# Changes to a helical minibinder against an ECF sigma factor

Target, an ECF-subfamily RNA polymerase sigma-70 factor from Cnuella takakiae (possibly one domain of it): MKTPACLSDPELFCLLKEGQPSAFDIIYKRYYPQLYRAAWQQLGCHEYAEEMAQEVLVQLYQKRTAIGSTEHLSGYLFTLLRNRMVDLYRQQKRKQNLDLKLRQKQSIVTPPAELALESKQLAQDIEQTISRLPEKCRVVFRLSREQNLSNQEIADKMNLSVSTVEKHIAKALKKLREVVELRS

Starting binder, 92 residues: SEKEEEEKFLDVLVSLLYKFLSFINYAEKAEKSGLKELAEESLEEAKKMLDILEMIEEKIKKNLSEKMRKIMEKIIKLMKSKYKNYIQKFKQ

This is the structural model for those sequences.
Amino acid sequence: MKTPACLSDPELFCLLKEGQPSAFDIIYKRYYPQLYRAAWQQLGCHEYAEEMAQEVLVQLYQKRTAIGSTEHLSGYLFTLLRNRMVDLYRQQKRKQNLDLKLRQKQSIVTPPAELALESKQLAQDIEQTISRLPEKCRVVFRLSREQNLSNQEIADKMNLSVSTVEKHIAKALKKLREVVELRS
Amino acid sequence: SEKEEEEKFLDVLVSLLYKFLSFINYAEKAEKSGLKELAEESLEEAKKMLDILEMIEEKIKKNLSEKMRKIMEKIIKLMKSKYKNYIQKFKQ
């Protein structure tokens, strides 16, 4: 018999659906650090990142019998994470709108010198370029550069071939090279 | 080929720039959330990206085409400017 630690994601999820508690422990240990890191990189807050990672894994457990295919467990978990972060953004946007109304009497601040403006424009162009990438390309690139995952690790996580991961990274890098070359 | 070597080098530059900007953004978010230790950690990571690029500049600037040298200099200028501005805000 295989030990649970040696099982693939589809095999683990099948055991989870059958009610095997050890399967959830293994899925939790396998994915919690990755979910936490992704949430922390987006939110910048330790407590929110812990909450998001825990909530996503609890959601997987609660919905385990309603979920069909397990071939994309990693993709499913990161989709849940993304949805939860969108919900948090909407909550914070409502709070920011209230705070903004209260702050309308703040004094006016003069912007910095021209050098800060050039730096801001290039940084904004980089951000916009990443946001305009196709979703899979953007996710692959962020996993590679923000989380320092190898191409094989990303391929396993995203259920993609290594060749496809390489193509996504190359596409993102090409777009960034174009931005840097134009602004230079 | 030389075109491929320049492309690989530019990939290194844009990767370091992207990582730097990501860590600065995370430091700003952590600071706004009152998480000073996480902000400092993120800022230390951003500094590492700048230090790596300055080390690369020191070693290979003479061997770069004029185009690549100008791009590298602009990226370093950007990173130094953003790091300096953030450090000044963080000290307040």

The site was mostly helical. Helix 1 of the binder lay against a hydrophobic patch that included target Ile126, Ile130, Phe141, Leu176 and Val180, bordered by the charged Arg145, Glu146 and Arg177. Binder helix 3 reached target Glu181 and the stretch from Leu115 to Leu122.

All structures were computed, and every effect on binding reflects a prediction model's assessment of the interface, not a measurement.

## Round 1: p.Leu10Asn, p.Tyr18His, p.Ile71Ser

Binder Leu10 rested on target Arg177 and Glu181, and binder Ile71 on target Val180, Glu181 and Ser184. Binder Tyr18 lay against target Ile130, Phe141, Arg145 and Glu146, hydrogen-bonding to the last. The variant was predicted to bind far worse than the start and could not be placed reliably. Smaller, more polar side chains probably gave up too much nonpolar contact, though no single change could be blamed.

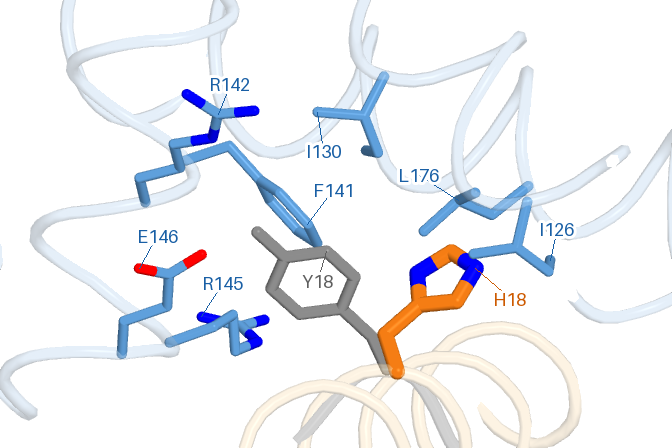
Binder p.Tyr18His near target Ile130, Phe141, Arg145 and Glu146, with the old side chain gray, the new one orange and target residues blue. Each close-up shows one of several predicted models, with close polar atoms joined by dashes; some don't hold up in repeat predictions, and the text doesn't count them.

## Round 2: p.Tyr18Trp, p.Lys19Trp

Tryptophan replaced both Tyr18 and its helix 1 neighbor Lys19, which leaned on target Arg145. Predicted affinity fell steeply, and the binding mode became uncertain. Tryptophan lacks the hydroxyl that tyrosine could offer Glu146, and adjacent indole rings may have been too bulky here.

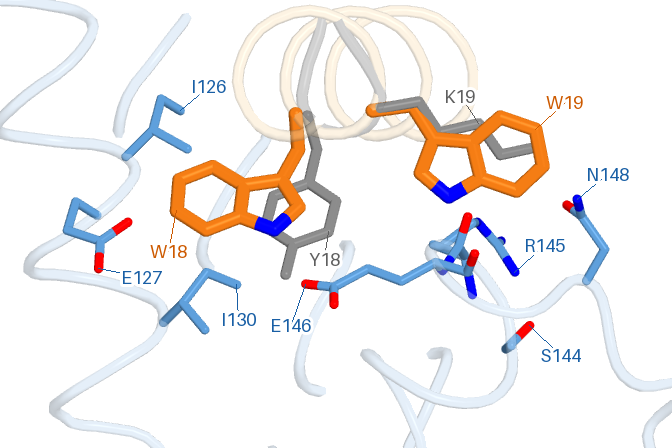
Binder p.Tyr18Trp and p.Lys19Trp near target Ile130, Arg145, Glu146 and Asn148.

## Round 3: p.Lys70Arg, p.Leu78Thr

In helix 3, Lys70 had no stable target contact, while Leu78 touched target Ser119 and Leu122. The pair was computed to be favorable, and the variant became the running best.

Arg70 also stayed clear of the target, and Thr78 met target Leu122 and Ala123. The binder shifted, bringing its Leu17 onto target Leu122 and drawing its Lys77 off target Leu115. The shorter threonine may have let the helices settle differently, although its effect was not isolated.

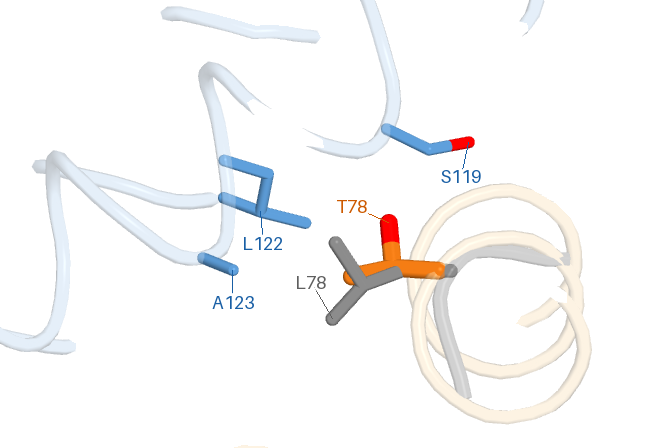
Binder p.Leu78Thr near target Ser119, Leu122 and Ala123.

## Round 4: p.Leu16Phe, p.Lys19His, p.Lys77Pro

Binder Leu16 made no lasting contact, Lys19 lay on target Arg145, and Lys77 only grazed target Ser119. These changes were expected to hurt badly, and no dependable complex emerged. Proline, which breaks backbone hydrogen bonding, may have distorted helix 3, but losing Lys19 could also have mattered.

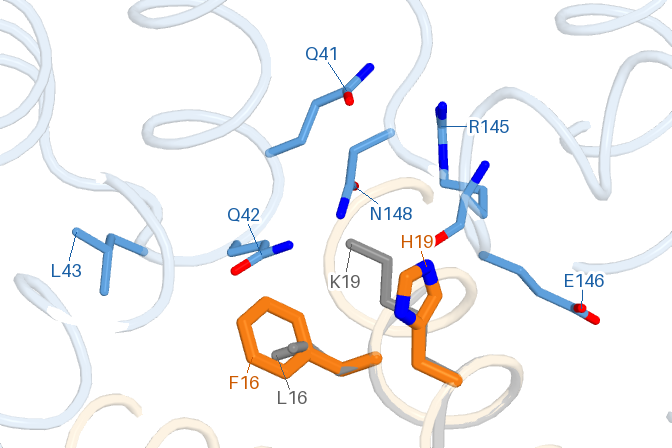
Binder p.Lys19His and p.Leu16Phe near target Gln42, Arg145, Glu146 and Asn148.

## Round 5: p.Lys8Glu, p.Lys67Ala

Lys8 in helix 1 had no regular partner on the target, whereas Lys67 in helix 3 formed a salt bridge with target Glu181. Binding was predicted to be much weaker, with the binder's position unresolved. Alanine cannot pair with glutamate, making the lost bridge a plausible cause, although the charge reversal at position 8 may have contributed.

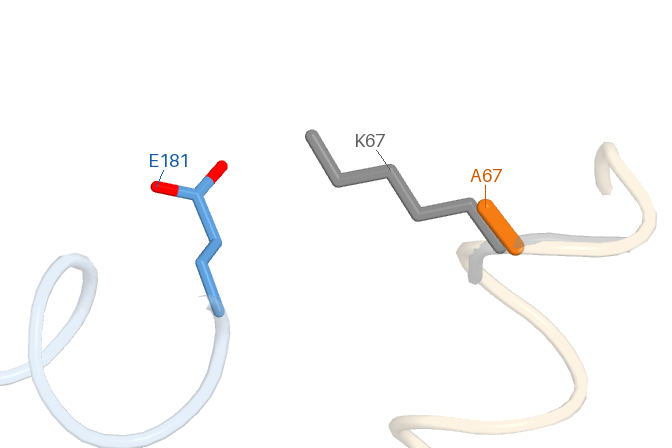
Binder p.Lys67Ala near target Glu181.

## Round 6: p.Ser81Tyr, p.Lys82Glu

Farther along helix 3, Ser81 brushed target Ser119 and Lys82 brushed target Ala123. Predicted affinity rose, and both changes were carried forward.

Tyr81 spread across target Ala116, Ser119 and Lys120, and Glu82 settled against Ala123. The binder moved, losing a hydrogen bond from its Ser22 to target Glu146. The ring probably covered helical surface beyond serine's reach, while glutamate may have suited the nearby Lys120 better than lysine had.

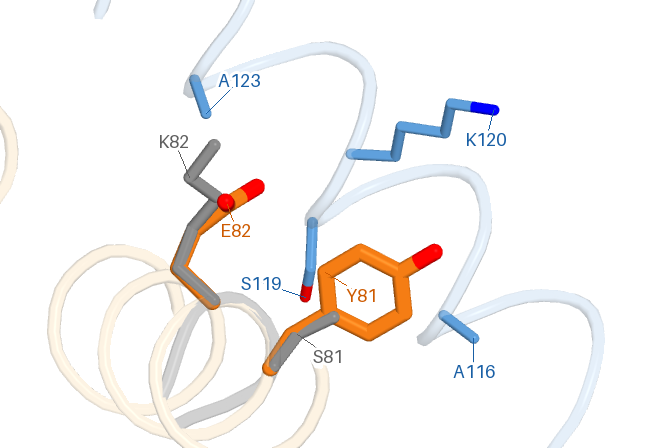
Binder p.Ser81Tyr and p.Lys82Glu near target Ala116, Ser119, Lys120 and Ala123.

## Round 7: p.Tyr18Glu, p.Lys48Ala, p.Lys59Val

Tyr18 still lay between the target's hydrophobic patch and Glu146, while Lys48 and Lys59 in helix 2 had no steady contacts. The set was computed to be strongly unfavorable and gave no trustworthy placement. A carboxylate at position 18 would probably sit poorly against Ile130 and Phe141 and repel Glu146.

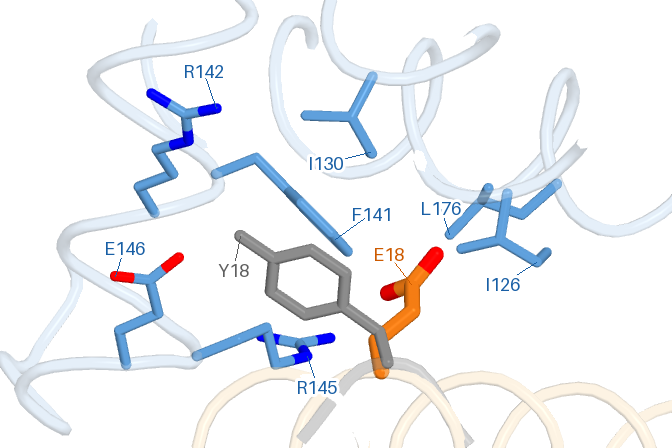
Binder p.Tyr18Glu near target Ile130, Phe141, Arg145 and Glu146.

## Round 8: p.Ala30Phe, p.Glu45Lys

Neither Ala30 in helix 1 nor Glu45 in helix 2 engaged the target. Predicted affinity was essentially unchanged, so the running best stood. The binder shifted, but neither new side chain found a stable partner, which may explain the flat result.

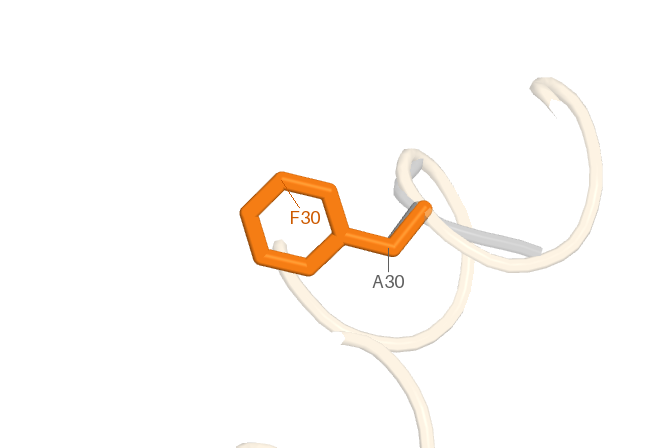
Binder p.Ala30Phe, with no target residue close enough to be drawn.

## Round 9: p.Glu45Lys, p.Lys74Leu, p.Glu82Phe

Binder Glu45 was off the interface, and Glu82 touched target Ala123. Binder Lys74 contacted target Leu122 and Arg183, hydrogen-bonding to the latter's backbone. This variant was predicted to bind better and became the running best.

Leu74 nestled among target Glu118, Leu122, Arg183 and Ser184, while Phe82 covered Ser119, Lys120 and Ala123. The binder shifted, and its Thr78 left Ala123. Broader nonpolar packing probably outweighed the lost hydrogen bond, though the contributions of Leu74 and Phe82 were not separated. Lys45 again made no stable contact.

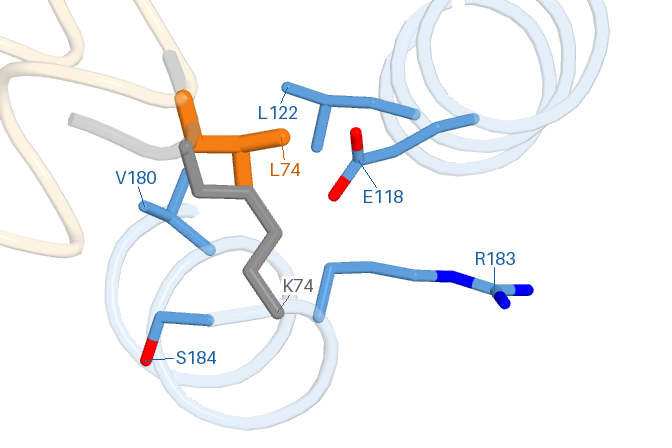
Binder p.Lys74Leu near target Glu118, Leu122, Val180, Arg183 and Ser184.

## Round 10: p.Ala30Phe, p.Leu35Phe

Binder Ala30 and the loop residue Leu35 both lacked lasting target contacts. Together the changes were expected to hurt, and they were dropped.

Phe30 reached target Tyr36, and Phe35 met target Tyr28, Lys29, Tyr32 and Pro33. As the pose moved, binder Phe23 and Tyr26 gained target His46, and Tyr26 hydrogen-bonded to target Glu50. However, binder Ser22 left target Glu146 and binder Ile71 left target Glu181. Engaging this second surface may have compromised the fit at the main site.

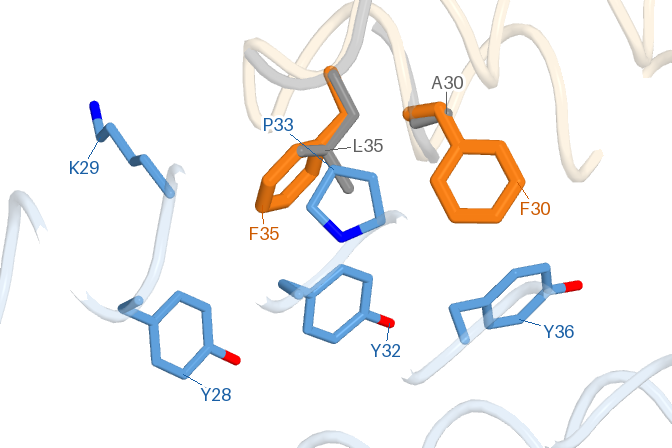
Binder p.Leu35Phe and p.Ala30Phe near target Tyr28, Lys29, Tyr32, Pro33 and Tyr36.

## Round 11: p.Ser15Thr, p.Ile87Leu

Binder Ser15 hydrogen-bonded to target Arg145, and Ile87 in helix 3 was off the interface. The pair was computed to be about neutral and was not kept. Thr15 retained the bond and added packing on Arg145, while Leu87 stayed uninvolved. Target Val180 gained binder Leu10 but lost binder Ile75, possibly an even trade.

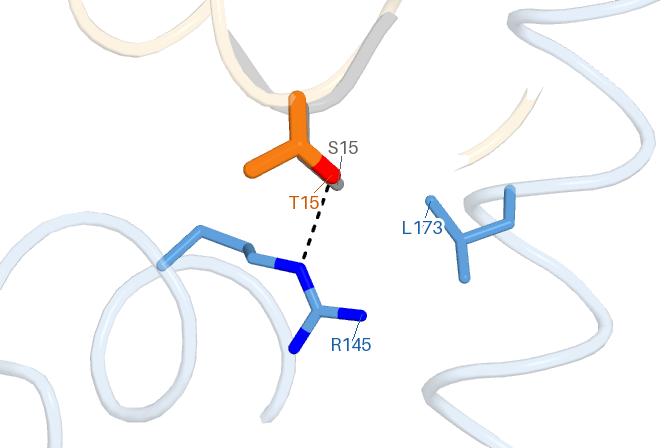
Binder p.Ser15Thr near target Arg145 and Leu173.

## Round 12: p.Leu38Glu, p.Met55Tyr

In the running best, neither Leu38 nor Met55 of helix 2 held a target contact, although Leu38 had touched target Trp40 at the start. The variant was predicted to bind about as well and was set aside. The pose shifted, but Glu38 found no partner and Tyr55 only skimmed target Leu43, probably too lightly to matter.

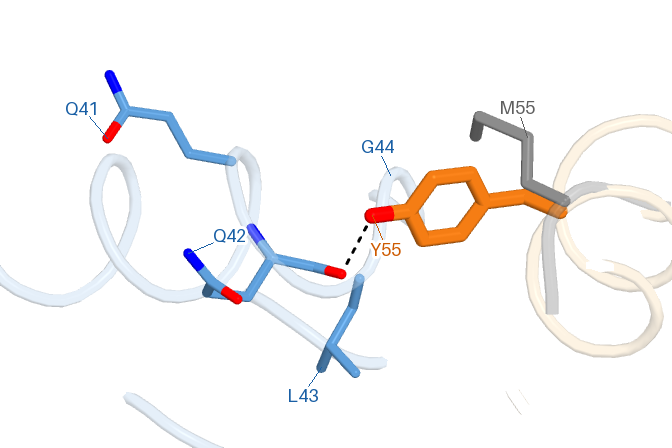
Binder p.Met55Tyr near target Gln41, Gln42, Leu43 and Gly44.

## Round 13: p.Leu17Tyr, p.Phe82Trp

Binder Leu17 sat on target Leu122 and Ile126, and binder Phe82 on target Ser119, Lys120 and Ala123. Predicted affinity dropped sharply, leaving no credible docking arrangement. Either larger ring could have crowded the interface, and Tyr17 would also have brought a hydroxyl to a nonpolar surface.

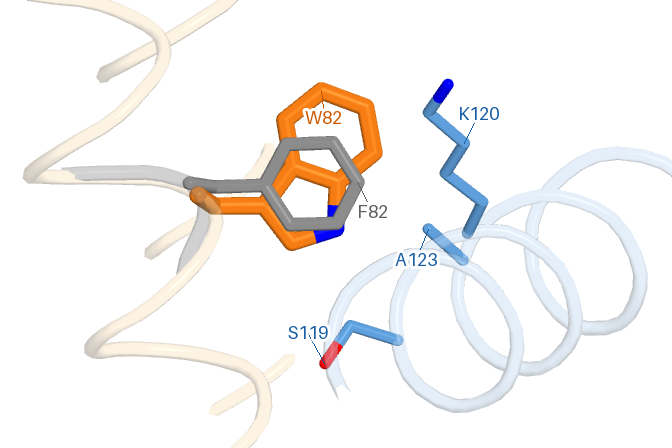
Binder p.Phe82Trp near target Ser119, Lys120 and Ala123.

## Round 14: p.Ser15Thr, p.Asp51Glu, p.Asn85Glu

Binder Ser15 was bonded to target Arg145, while Asp51 in helix 2 and Asn85 in helix 3 had no steady contacts. The changes were expected to make little difference, and the running best remained.

Thr15 again kept the bond and packed on Arg145, suggesting that either small hydroxyl side chain served. Glu51 stayed free, Glu85 scarcely reached target Lys120, and binder Ser22 slipped off target Glu146.

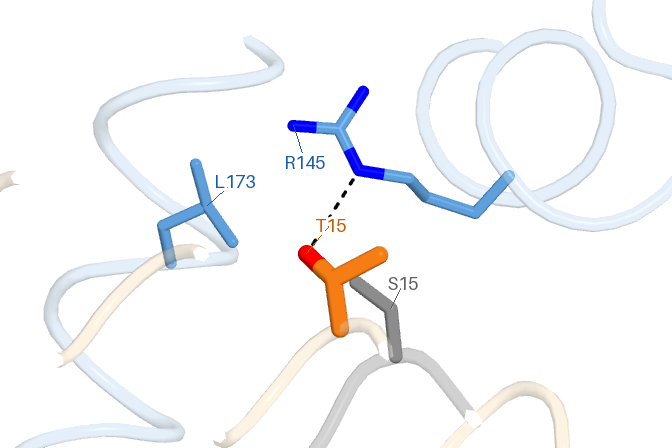
Binder p.Ser15Thr beside target Arg145 and Leu173.

## Round 15: p.Phe9Asn, p.Tyr18Gly

In helix 1, Phe9 had no stable target contact, while Tyr18 retained its packing and its hydrogen bond to target Glu146. The pair was computed to be highly unfavorable, and the complex could not be modelled with confidence. Glycine removed the whole side chain and probably loosened the helix, and losing Phe9 may have weakened the binder's own fold.

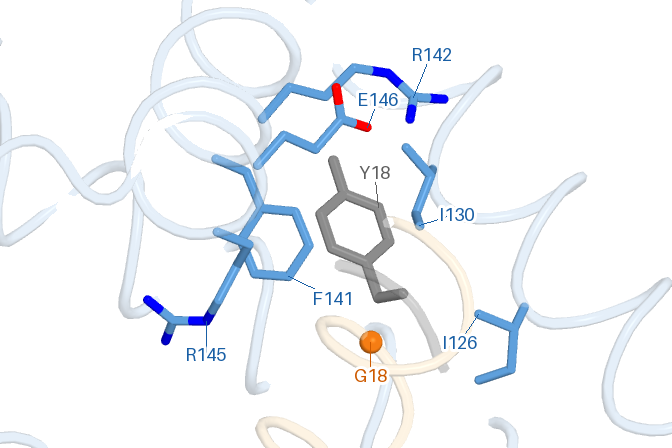
Binder p.Tyr18Gly near target Ile130, Phe141, Arg145 and Glu146.

## The resulting design

The best design came from round 9. Relative to the start, it carried p.Glu45Lys, p.Lys70Arg, p.Lys74Leu, p.Leu78Thr, p.Ser81Tyr and p.Lys82Phe. It was predicted to bind far better, with a confidently modelled interface.

Final binder: SEKEEEEKFLDVLVSLLYKFLSFINYAEKAEKSGLKELAEESLEKAKKMLDILEMIEEKIKKNLSEKMRRIMELIIKTMKYFYKNYIQKFKQ

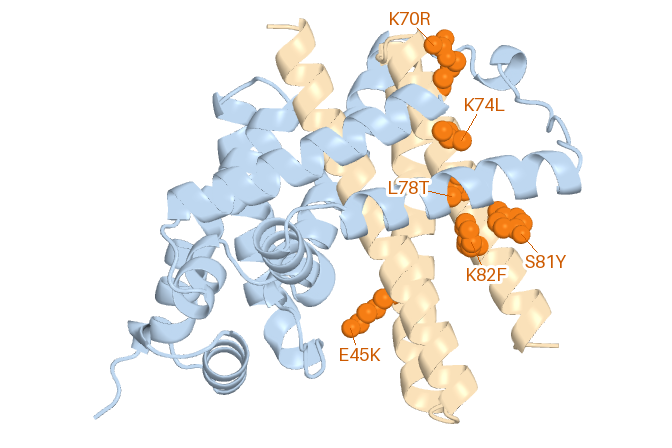
The whole final complex, with the target pale blue, the binder pale orange and side chains that differ from the start as orange spheres.

## What the predictions favored

On binder helix 1, the predictions favored aliphatic side chains at positions 10, 14, 17 and 21, along the target surface from Leu122 to Glu181. Tyr18 appeared central, offering a ring to target Ile130 and Phe141 and a hydroxyl to Glu146. Every variant with histidine, tryptophan, glutamate or glycine there was predicted to bind far worse, though each carried other changes.

The polar rim was matched by binder Glu7 and Asp11 against target Arg177, and by binder Lys67 against target Glu181. Serine or threonine at position 15 bonded to target Arg145, and binder Lys19 lay on Arg145 and bonded to target Asn148.

The predicted gains all involved helix 3. Alongside Ile71 and Ile75 on target Val180, the favored arrangement placed leucine at 74 and a compact threonine at 78 against target Leu122, with tyrosine at 81 and phenylalanine at 82 along target Ala116 to Ala123.

Judged from combined changes, the predictions argued against replacing Tyr18, Lys19 or Lys67, making positions 10 and 71 polar, enlarging Leu17 and Phe82 together, or putting proline in helix 3. They also disfavored paired phenylalanines at 30 and 35, which reached for a second target surface away from the main site.